Student: The target is a thioredoxin-dependent peroxiredoxin: MLRRFSMLPLSGGIARRSFFRTAPLFNLDYQAYRTATVREAAPEFAGKAVVDGKIKDISMNDYKGKYIVLFFYPLDFTFVCPTEIVSFSDSHAEFEKLNTQVIAVSCDSHFSHLAWVETPRKKGGLGEMKIPLLSDFTKEISRDYGVLVEEQGLSLRALFVIDDKGILRHVTINDLPVGRNVDEVLRVVQAFQYADKTGDVIPCNWKPGKETMKVEAAKEYFEKNL

The starting minibinder has 79 residues: MSEERKKELEELFGIQYEVMLALIRNSRDGISTEEEAKESAQENLLKNLKIEFGISEEEAQKFFREVYKKAIEELKKEN

In silico complex, binder last:
């Protein structure tokens, strides 16, 4: 029963409408679109992608039952983006062991993606990729995920972890100059999978294989670790 | 523009040119139309020039037209 509400400009000091997170108020308009929200169903996505060097249609439903790491990058053929995308692709086997599909997406066309994959790394291309490159040429996916820079028609460096039930569990959004850390994404996926499997709480600075905590055993944990 | 920024621009242009050649070749192979290939190359190059280097829309468009023409001419030699 979610209703979208338009965003009102606040120039001139007009009081903002009170925001009811669970109330079906109201139906007052407070946003033109909803951003992707942790603990809620991730926005659906579909489009043309380059998969194994070929243009294919893909959708979120193609990966049902898997975790998805959906990460946005601003532009094909730049200085920074290829190192990041290549690093995620090179870690494909590690994500696969976690039942996790990594998908890269930008607002470039699937033709641009294909040409980039076909261009050797020594010439500034991506080369062969182990992960799909999804085209958001219409910008609908970036808009639905709340990461589109409208005036420039490109996406921020945002990353979304979507669990095997399609629920958004984790979001990072970086401004353009700073890339993501693949090992941190691997850590976060493992942490959520372990928490879901065991019911444990995953503590600060946890690494895979380290101790976790059940709520009923909290006193013992704090004595060992604080 | 500093010498460091000039070098960055020259490196970007080299990358963009190689990808532009790939886009045009793909259109000849029927993967896209010629207009789709041109649109893809243009949108990416213009965004890079304007966003990364602050080049005006008009100058970026002029630069794109010159570079794209060069790429077309280079590929005609390949038959």
């Amino acid at each position: 029963m979610l209703r979208r509400f338009s965003m009102l400009p606040l120039s001139g000091g007009i009081a903002r409408r009170s925001f009811f997170r669970t109330a079906p108020l109201f139906n007052l308009d407070y946003q033109a679109y909803r951003t992707a929200t942790v603990r809620e169903a991730a926005p659906e996505f579909a489009g043309k992608a380059v998969v194994d060097g070929k243009i294919k249609d893909i959708s979120m439903n193609d990966y049902k039952g898997k975790y998805i790491v959906l990460f946005f990058y601003p532009l094909d053929f730049t200085f920074v983006c290829p190192t990041e995308i290549v690093s995620f692709s090179d870690s494909h086997a590690e994500f696969e062991k976690l039942n996790t599909q990594v998908i890269a997406v930008s607002c470039d066309s699937h033709f641009s993606h294909l040409a980039w994959v076909e261009t050797p790394r020594k010439k500034g291309g991506l080369g062969e990729m182990k992960i799909p490159l999804l085209s958001d040429f219409t910008k609908e996916i970036s808009r639905d995920y709340g990461v589109l820079v409208e005036e420039q028609g490109l996406s921020l460096r945002a990353l979304f972890v979507i669990d095997d039930k399609g629920i958004l569990r984790h979001v990072t959004i970086n401004d353009l100059p700073v890339g993501r850390n693949v090992d941190e994404v691997l850590r976060v996926v493992q942490a959520f999978q372990y928490a879901d499997k065991t019911g444990d709480v995953i503590p600060c600075n946890w690494k895979p294989g380290k101790e976790t905590m059940k709520v009923e055993a909290a006193k013992e944990y704090f004595e060992k670790n604080l | 523009m500093s010498e460091e920024r000039k070098k960055e621009l020259e490196e970007l242009f080299g990358i963009q040119y190689e990808v532009m050649l790939a886009l045009i070749r793909n259109s000849r192979d029927g993967i896209s139309t010629e207009e789709e290939a041109k649109e893809s190359a243009q949108e990416n190059l213009l965004k890079n020039l304007k966003i990364e280097f602050g080049i005006s829309e008009e100058e970026a468009q002029k630069f794109f037209r010159e570079v794209y023409k060069k790429a077309i001419e280079e590929l005609k030699k390949e038959n």

Where do they meet?

Tutor: Two binder helices and a loop cover the target's Phe77, Phe79, Phe111 and Phe137, along with polar neighbours such as Asp76, Asp108 and Ser109. Every structure and outcome here is a computed prediction, untested by experiment. Each round substitutes binder residues in the reference, the best design so far; the partners they touch belong to the target.

Student: On helix 2, Asn44 touches Phe77 and hydrogen-bonds to Asp108 and the Asp76 backbone. Lys47 touches Leu75 and bonds to the Gly153 backbone. Do isoleucine in place of Asn44 and tyrosine in place of Lys47 hurt or help?

Tutor: They hurt predicted binding badly. No reliable complex emerges. Losing those hydrogen bonds is a plausible cause, but the pair doesn't separate the two effects.

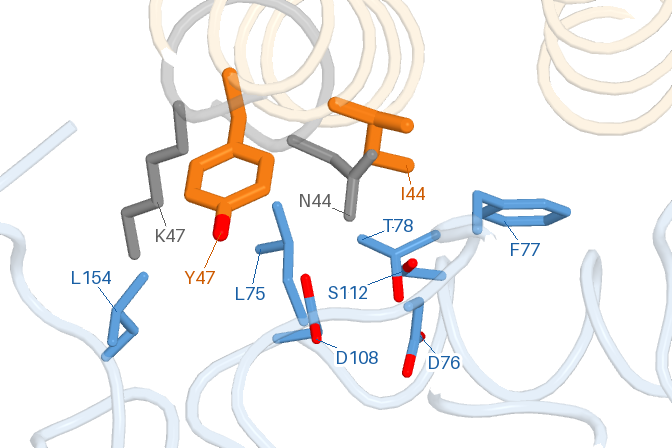
Isoleucine replacing Asn44 and tyrosine replacing Lys47 (old gray, new orange) near target Leu75, Asp76 and Asp108 (blue). These views use one predicted model apiece and draw its polar contacts as dashes; the description keeps to bonds found in a majority of the models.

Student: Would tyrosine in place of Lys47 alone, beside Leu75 and Gly153, make a stronger or weaker candidate?

Tutor: Much weaker, it seems, again without a dependable placement. Although the target's Lys139 carries a like charge nearby, slender lysine may fit where a ring cannot.

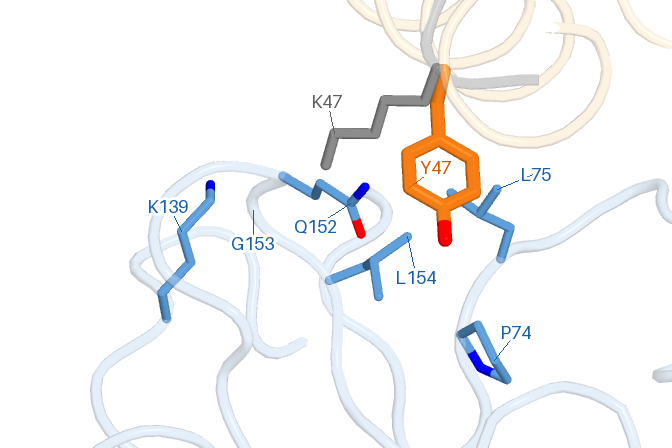
Tyrosine replacing Lys47, overlaid on the earlier pose near target Leu75, Lys139 and Gly153.

Student: Asp29, on helix 1, has no lasting target contact. Does glutamate in place of Asp29 give better affinity than the reference?

Tutor: Yes, better predicted affinity, so this becomes the reference. Glu29 makes no steady contact either. The binder's Ile15 gains Phe79, but the contacts don't really explain the improvement.

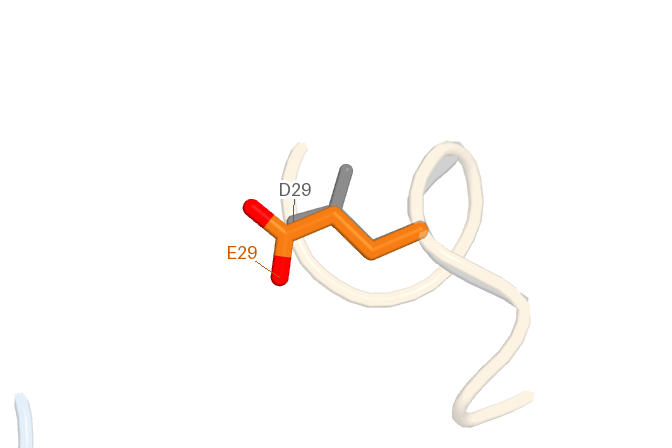
Glutamate replacing Asp29, with no target residue near enough to draw.

Student: Loop residue Ile31 rests against Phe111 and Leu114, while Asn44 bonds to Asp76 and Asp108. Is binding better with methionine in place of Ile31 and glycine in place of Asn44?

Tutor: No, it is predicted to be far worse. Both new residues only graze the target. Glycine lacks asparagine's amide and may loosen the helix, though methionine could share the blame.

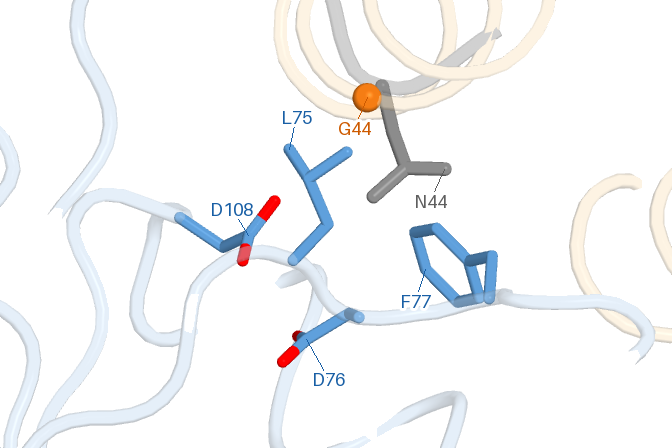
Glycine replacing Asn44 near target Asp76, Phe77 and Asp108.

Student: Val19 on helix 1 touches Phe77, as does Asn44, and Glu36 on helix 2 touches Phe111. Do glutamine in place of Val19 and tyrosines in place of Glu36 and Asn44 hurt or help?

Tutor: They hurt greatly in the prediction, leaving the binder's position uncertain. Tyrosine may be too bulky for Asn44's polar niche, but no substitution is isolated.

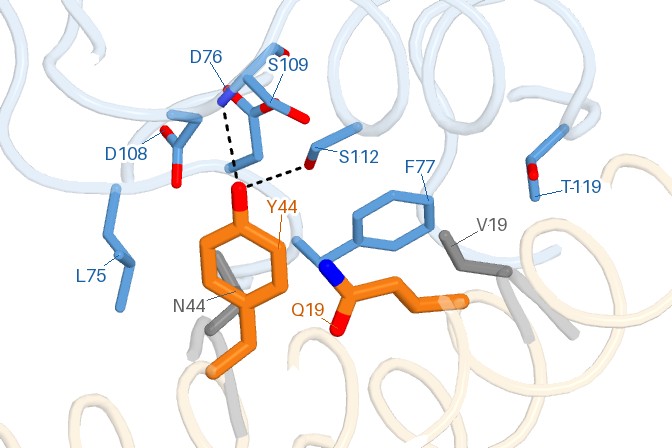
Tyrosine replacing Asn44 and glutamine replacing Val19 near target Phe77, Asp108 and Thr119.

Student: Ile15 on helix 1 contacts Phe77, Phe79 and Gly124; Val19 meets Phe77, and Glu36 meets Phe111. Is the candidate stronger or weaker with threonine in place of Ile15, tyrosine in place of Val19 and arginine in place of Glu36?

Tutor: Far weaker, it seems. Tyr19 adds Ala115 and a hydrogen bond to Ser112, but Thr15 loses Phe79, Arg36 leaves Phe111, and the binder's Ser40 loses its bond to Ser109. The losses probably outweigh the additions.

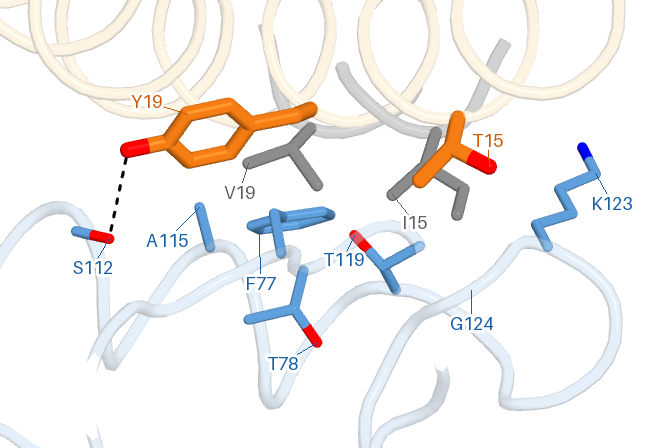
Threonine replacing Ile15 and tyrosine replacing Val19 near target Phe77, Ser112 and Gly124.

Student: On helix 2, Glu39 only brushes Phe137, and Asn48 skims Leu75, Asp76 and Thr78. Do tyrosine in place of Glu39 and glutamine in place of Asn48 improve affinity?

Tutor: Yes, modelled affinity improves, and both enter the reference. Tyr39 lies against Phe137, which the binder's Glu43 releases. Gln48 contacts Thr78 and hydrogen-bonds to the Phe77 backbone. Either the aromatic packing or glutamine's longer reach could be responsible.

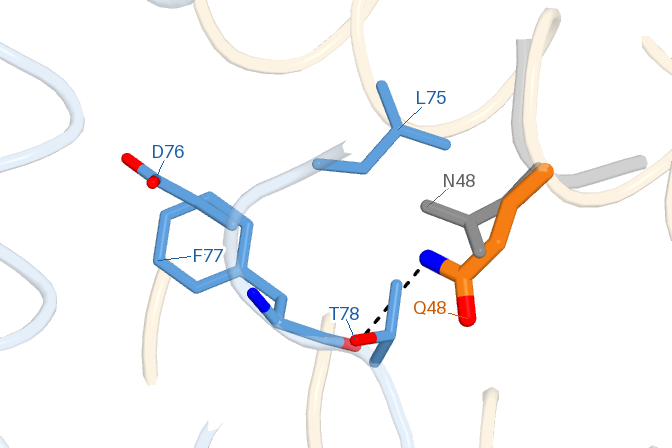
Glutamine replacing Asn48 near target Leu75, Asp76, Phe77 and Thr78.

Student: Loop residue Ser32 and Glu36 both touch Phe111, and Asn44 still bonds to Asp76 and Asp108. Is binding better with glycine in place of Ser32, leucine in place of Glu36 and lysine in place of Asn44?

Tutor: No, it is computed to be far worse, with no trustworthy arrangement. Lysine might seem suited to those aspartates, but the site may need asparagine's size and geometry. The other substitutions could also contribute.

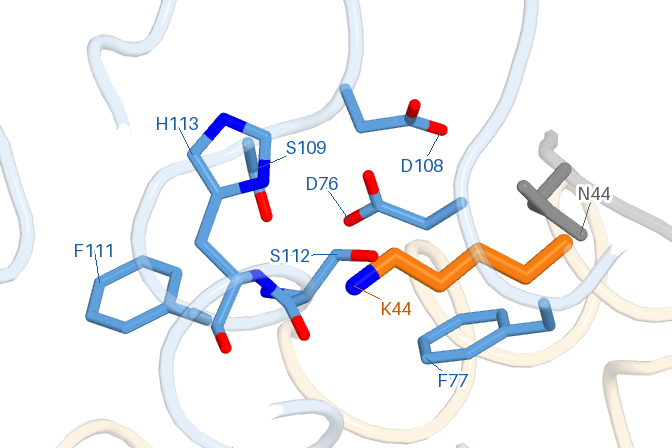
Lysine replacing Asn44, overlaid on the earlier pose near target Asp76, Phe77 and Asp108.

Student: Ile15 now touches Phe79 and Gly124, Val19 touches Phe77 and Thr119, and Ile31 touches Phe111 and Leu114. Do threonine in place of Ile15, isoleucine in place of Val19 and arginine in place of Ile31 hurt or help?

Tutor: They hurt expected binding severely. Arg31 forms a salt bridge with Glu118 but loses Phe111, while Thr15 and Ile19 touch only Phe77. The charge pair apparently cannot make up for the lost packing.

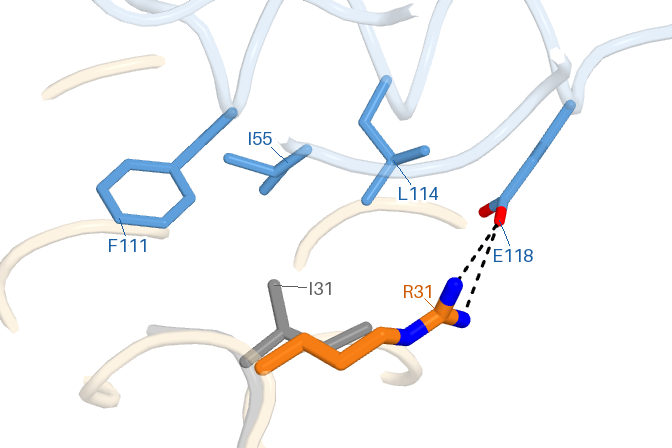
Arginine replacing Ile31 near target Phe111, Leu114 and Glu118.

Student: Val19 sits against Phe77 and Thr119, Ser27 on helix 1 has no regular partner, and Tyr39 meets Phe137. Would alanines in place of Val19 and Ser27, with glutamate in place of Tyr39, be stronger or weaker?

Tutor: Stronger, the prediction suggests, and this becomes the reference. Ala19 keeps Phe77; Ala27 and Glu39 make no steady contact. The binder's Glu43 regains Phe137 and forms a salt bridge with Lys139, and its Gln16 bonds to the Phe77 backbone, though its Glu18 loses a salt bridge with Lys123. Small, helix-favoring alanines may seat helix 1 better, but the credit can't be divided.

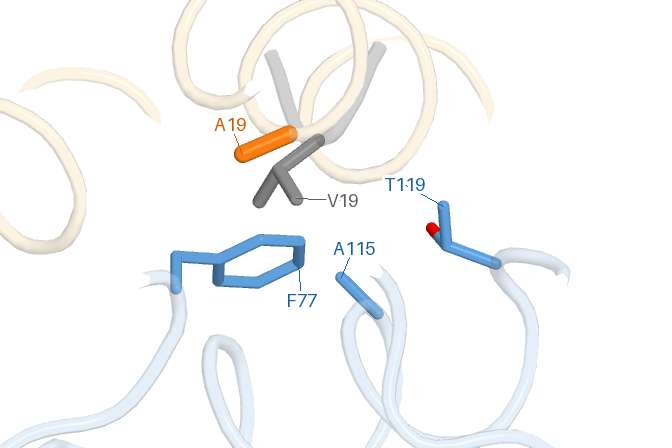
Alanine replacing Val19 near target Phe77, Ala115 and Thr119.

Student: Ile15 touches Phe77, Phe79 and Gly124. On helix 2, Ser40 bonds to Ser109, and Gln48 to the Asp76 and Phe77 backbones. Do asparagine in place of Ile15, threonine in place of Ser40 and lysine in place of Gln48 improve affinity?

Tutor: No, predicted affinity is much poorer. Asn15 keeps only Phe79, Thr40 trades its bond for contact with Phe111 and Ser112, and Lys48 loses the Phe77 bond. Reduced nonpolar cover and disrupted hydrogen bonding may both matter.

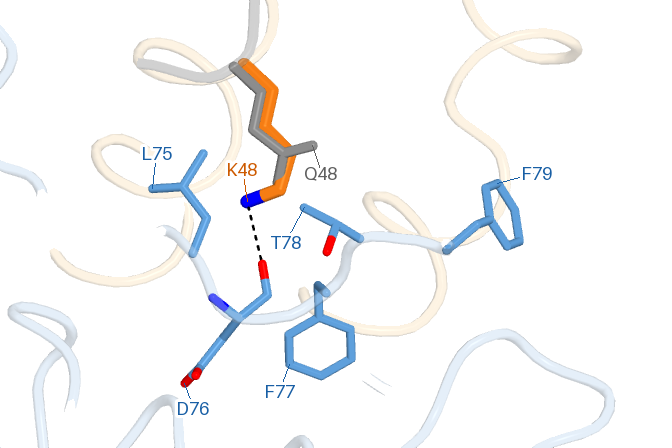
Lysine replacing Gln48 near target Leu75, Asp76, Phe77 and Thr78.

Student: Glu8 on helix 1 and Phe53 on helix 2 both touch Phe79, near Gln48's backbone partners. Is binding better with lysine in place of Glu8, glutamate in place of Gln48 and leucine in place of Phe53?

Tutor: No, modelled binding is worse. Lys8 keeps Phe79, but Leu53 loses it. Glu48 stays against the target loop without the backbone bonds, probably because a carboxylate cannot donate hydrogen bonds as an amide does.

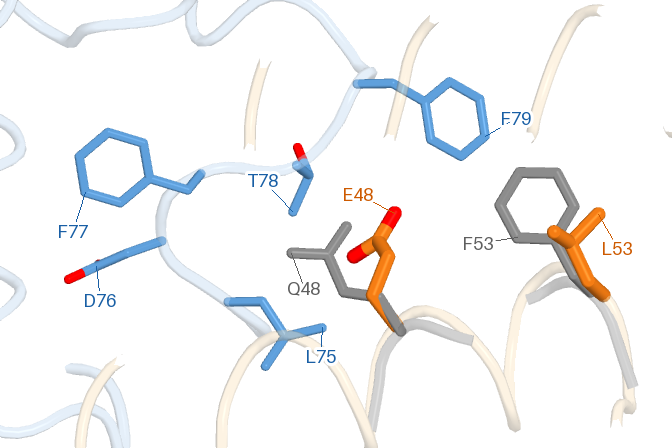
Glutamate replacing Gln48 and leucine replacing Phe53 near target Asp76, Phe77 and Phe79.

Student: Ile51 on helix 2 contacts Gln152 and Leu154. Does alanine in place of Ile51 hurt or help?

Tutor: Neither; predicted binding is about equal, and the reference stays. Ala51 keeps Gln152 and loses Leu154, suggesting that contact contributes little.

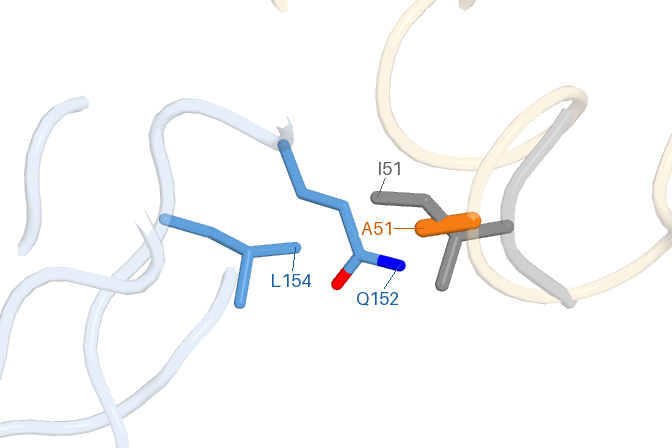
Alanine replacing Ile51 near target Gln152 and Leu154.

Student: Ala19 touches Phe77, and Lys47 meets Leu75 and Gly153. Would glycine in place of Ala19 and glutamate in place of Lys47 make a stronger or weaker candidate?

Tutor: Much weaker, it seems. Both hardly reach the target, and the binder's Asn44 loses its bonds to Asp76 and Asp108. Glu47 forms no salt bridge with Lys139. It may be too short to replace lysine, while glycine may destabilize helix 1.

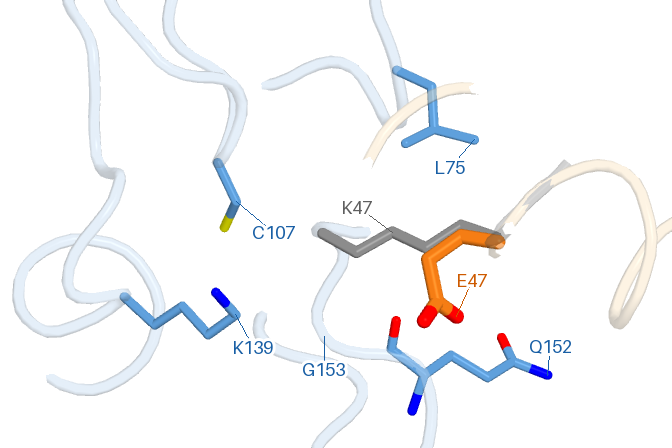
Glutamate replacing Lys47 near target Leu75, Lys139, Gln152 and Gly153.

Student: Ile15 and Phe53 share Phe79, and Leu23 on helix 1 touches Phe111 and Ala115. Do tyrosine in place of Ile15, serine in place of Leu23 and valine in place of Phe53 improve affinity?

Tutor: No, computed affinity is far poorer. Tyr15 keeps isoleucine's partners and adds Lys123, but Ser23 loses Phe111 and Val53 loses Phe79. Uncovering those rings is a likely cost, though tyrosine's bulk could also matter.

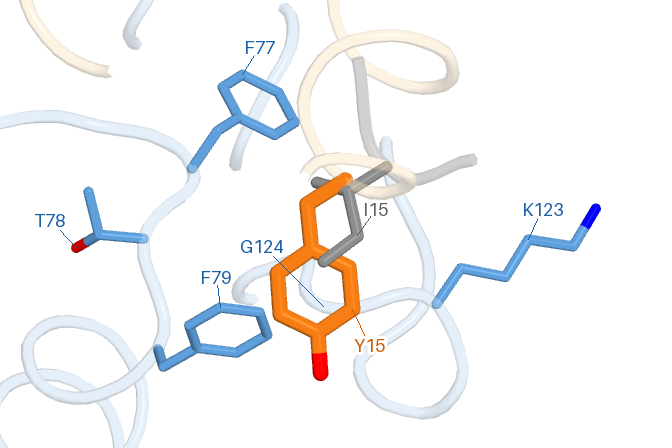
Tyrosine replacing Ile15 near target Phe77, Phe79, Lys123 and Gly124.

Student: Which design comes out best overall?

Tutor: The reference from round ten, carrying Ala19, Ala27, Glu29 and Gln48: MSEERKKELEELFGIQYEAMLALIRNAREGISTEEEAKESAQENLLKQLKIEFGISEEEAQKFFREVYKKAIEELKKEN

Its interface is confidently modelled, and it is predicted to bind far better than the start.

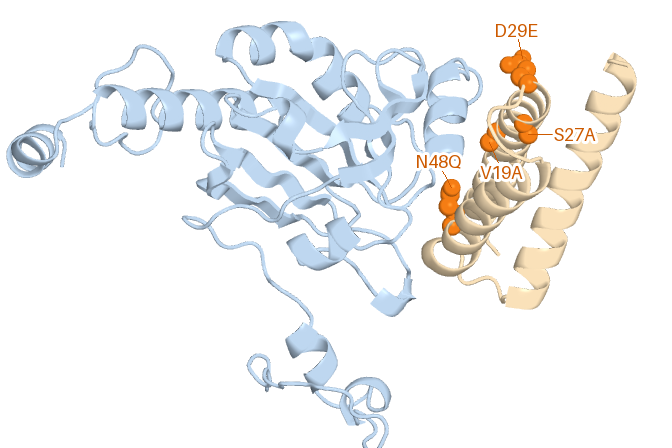
The final complex, with the target pale blue, the binder pale orange and side chains differing from the start as orange spheres.

Student: What does this target want from a binder?

Tutor: The predictions favor precise hydrogen bonding from helix 2: Asn44 to Asp76 and Asp108, Gln48 to the Asp76 and Phe77 backbones, Ser40 to Ser109, and Lys47 to Gly153. Around these, they favor nonpolar cover for the target's rings: Ile15 and a small Ala19 on Phe77, Phe53 on Phe79, and Leu23 and Ile31 on Phe111. Position 51 tolerates a smaller side chain.

They disfavor tyrosine at 47, and designs that replace Asn44, put a charge at 48, or put small polar residues at 15 or 23. Of those warnings, only the first rests on a lone substitution; the others come from combinations and are less certain.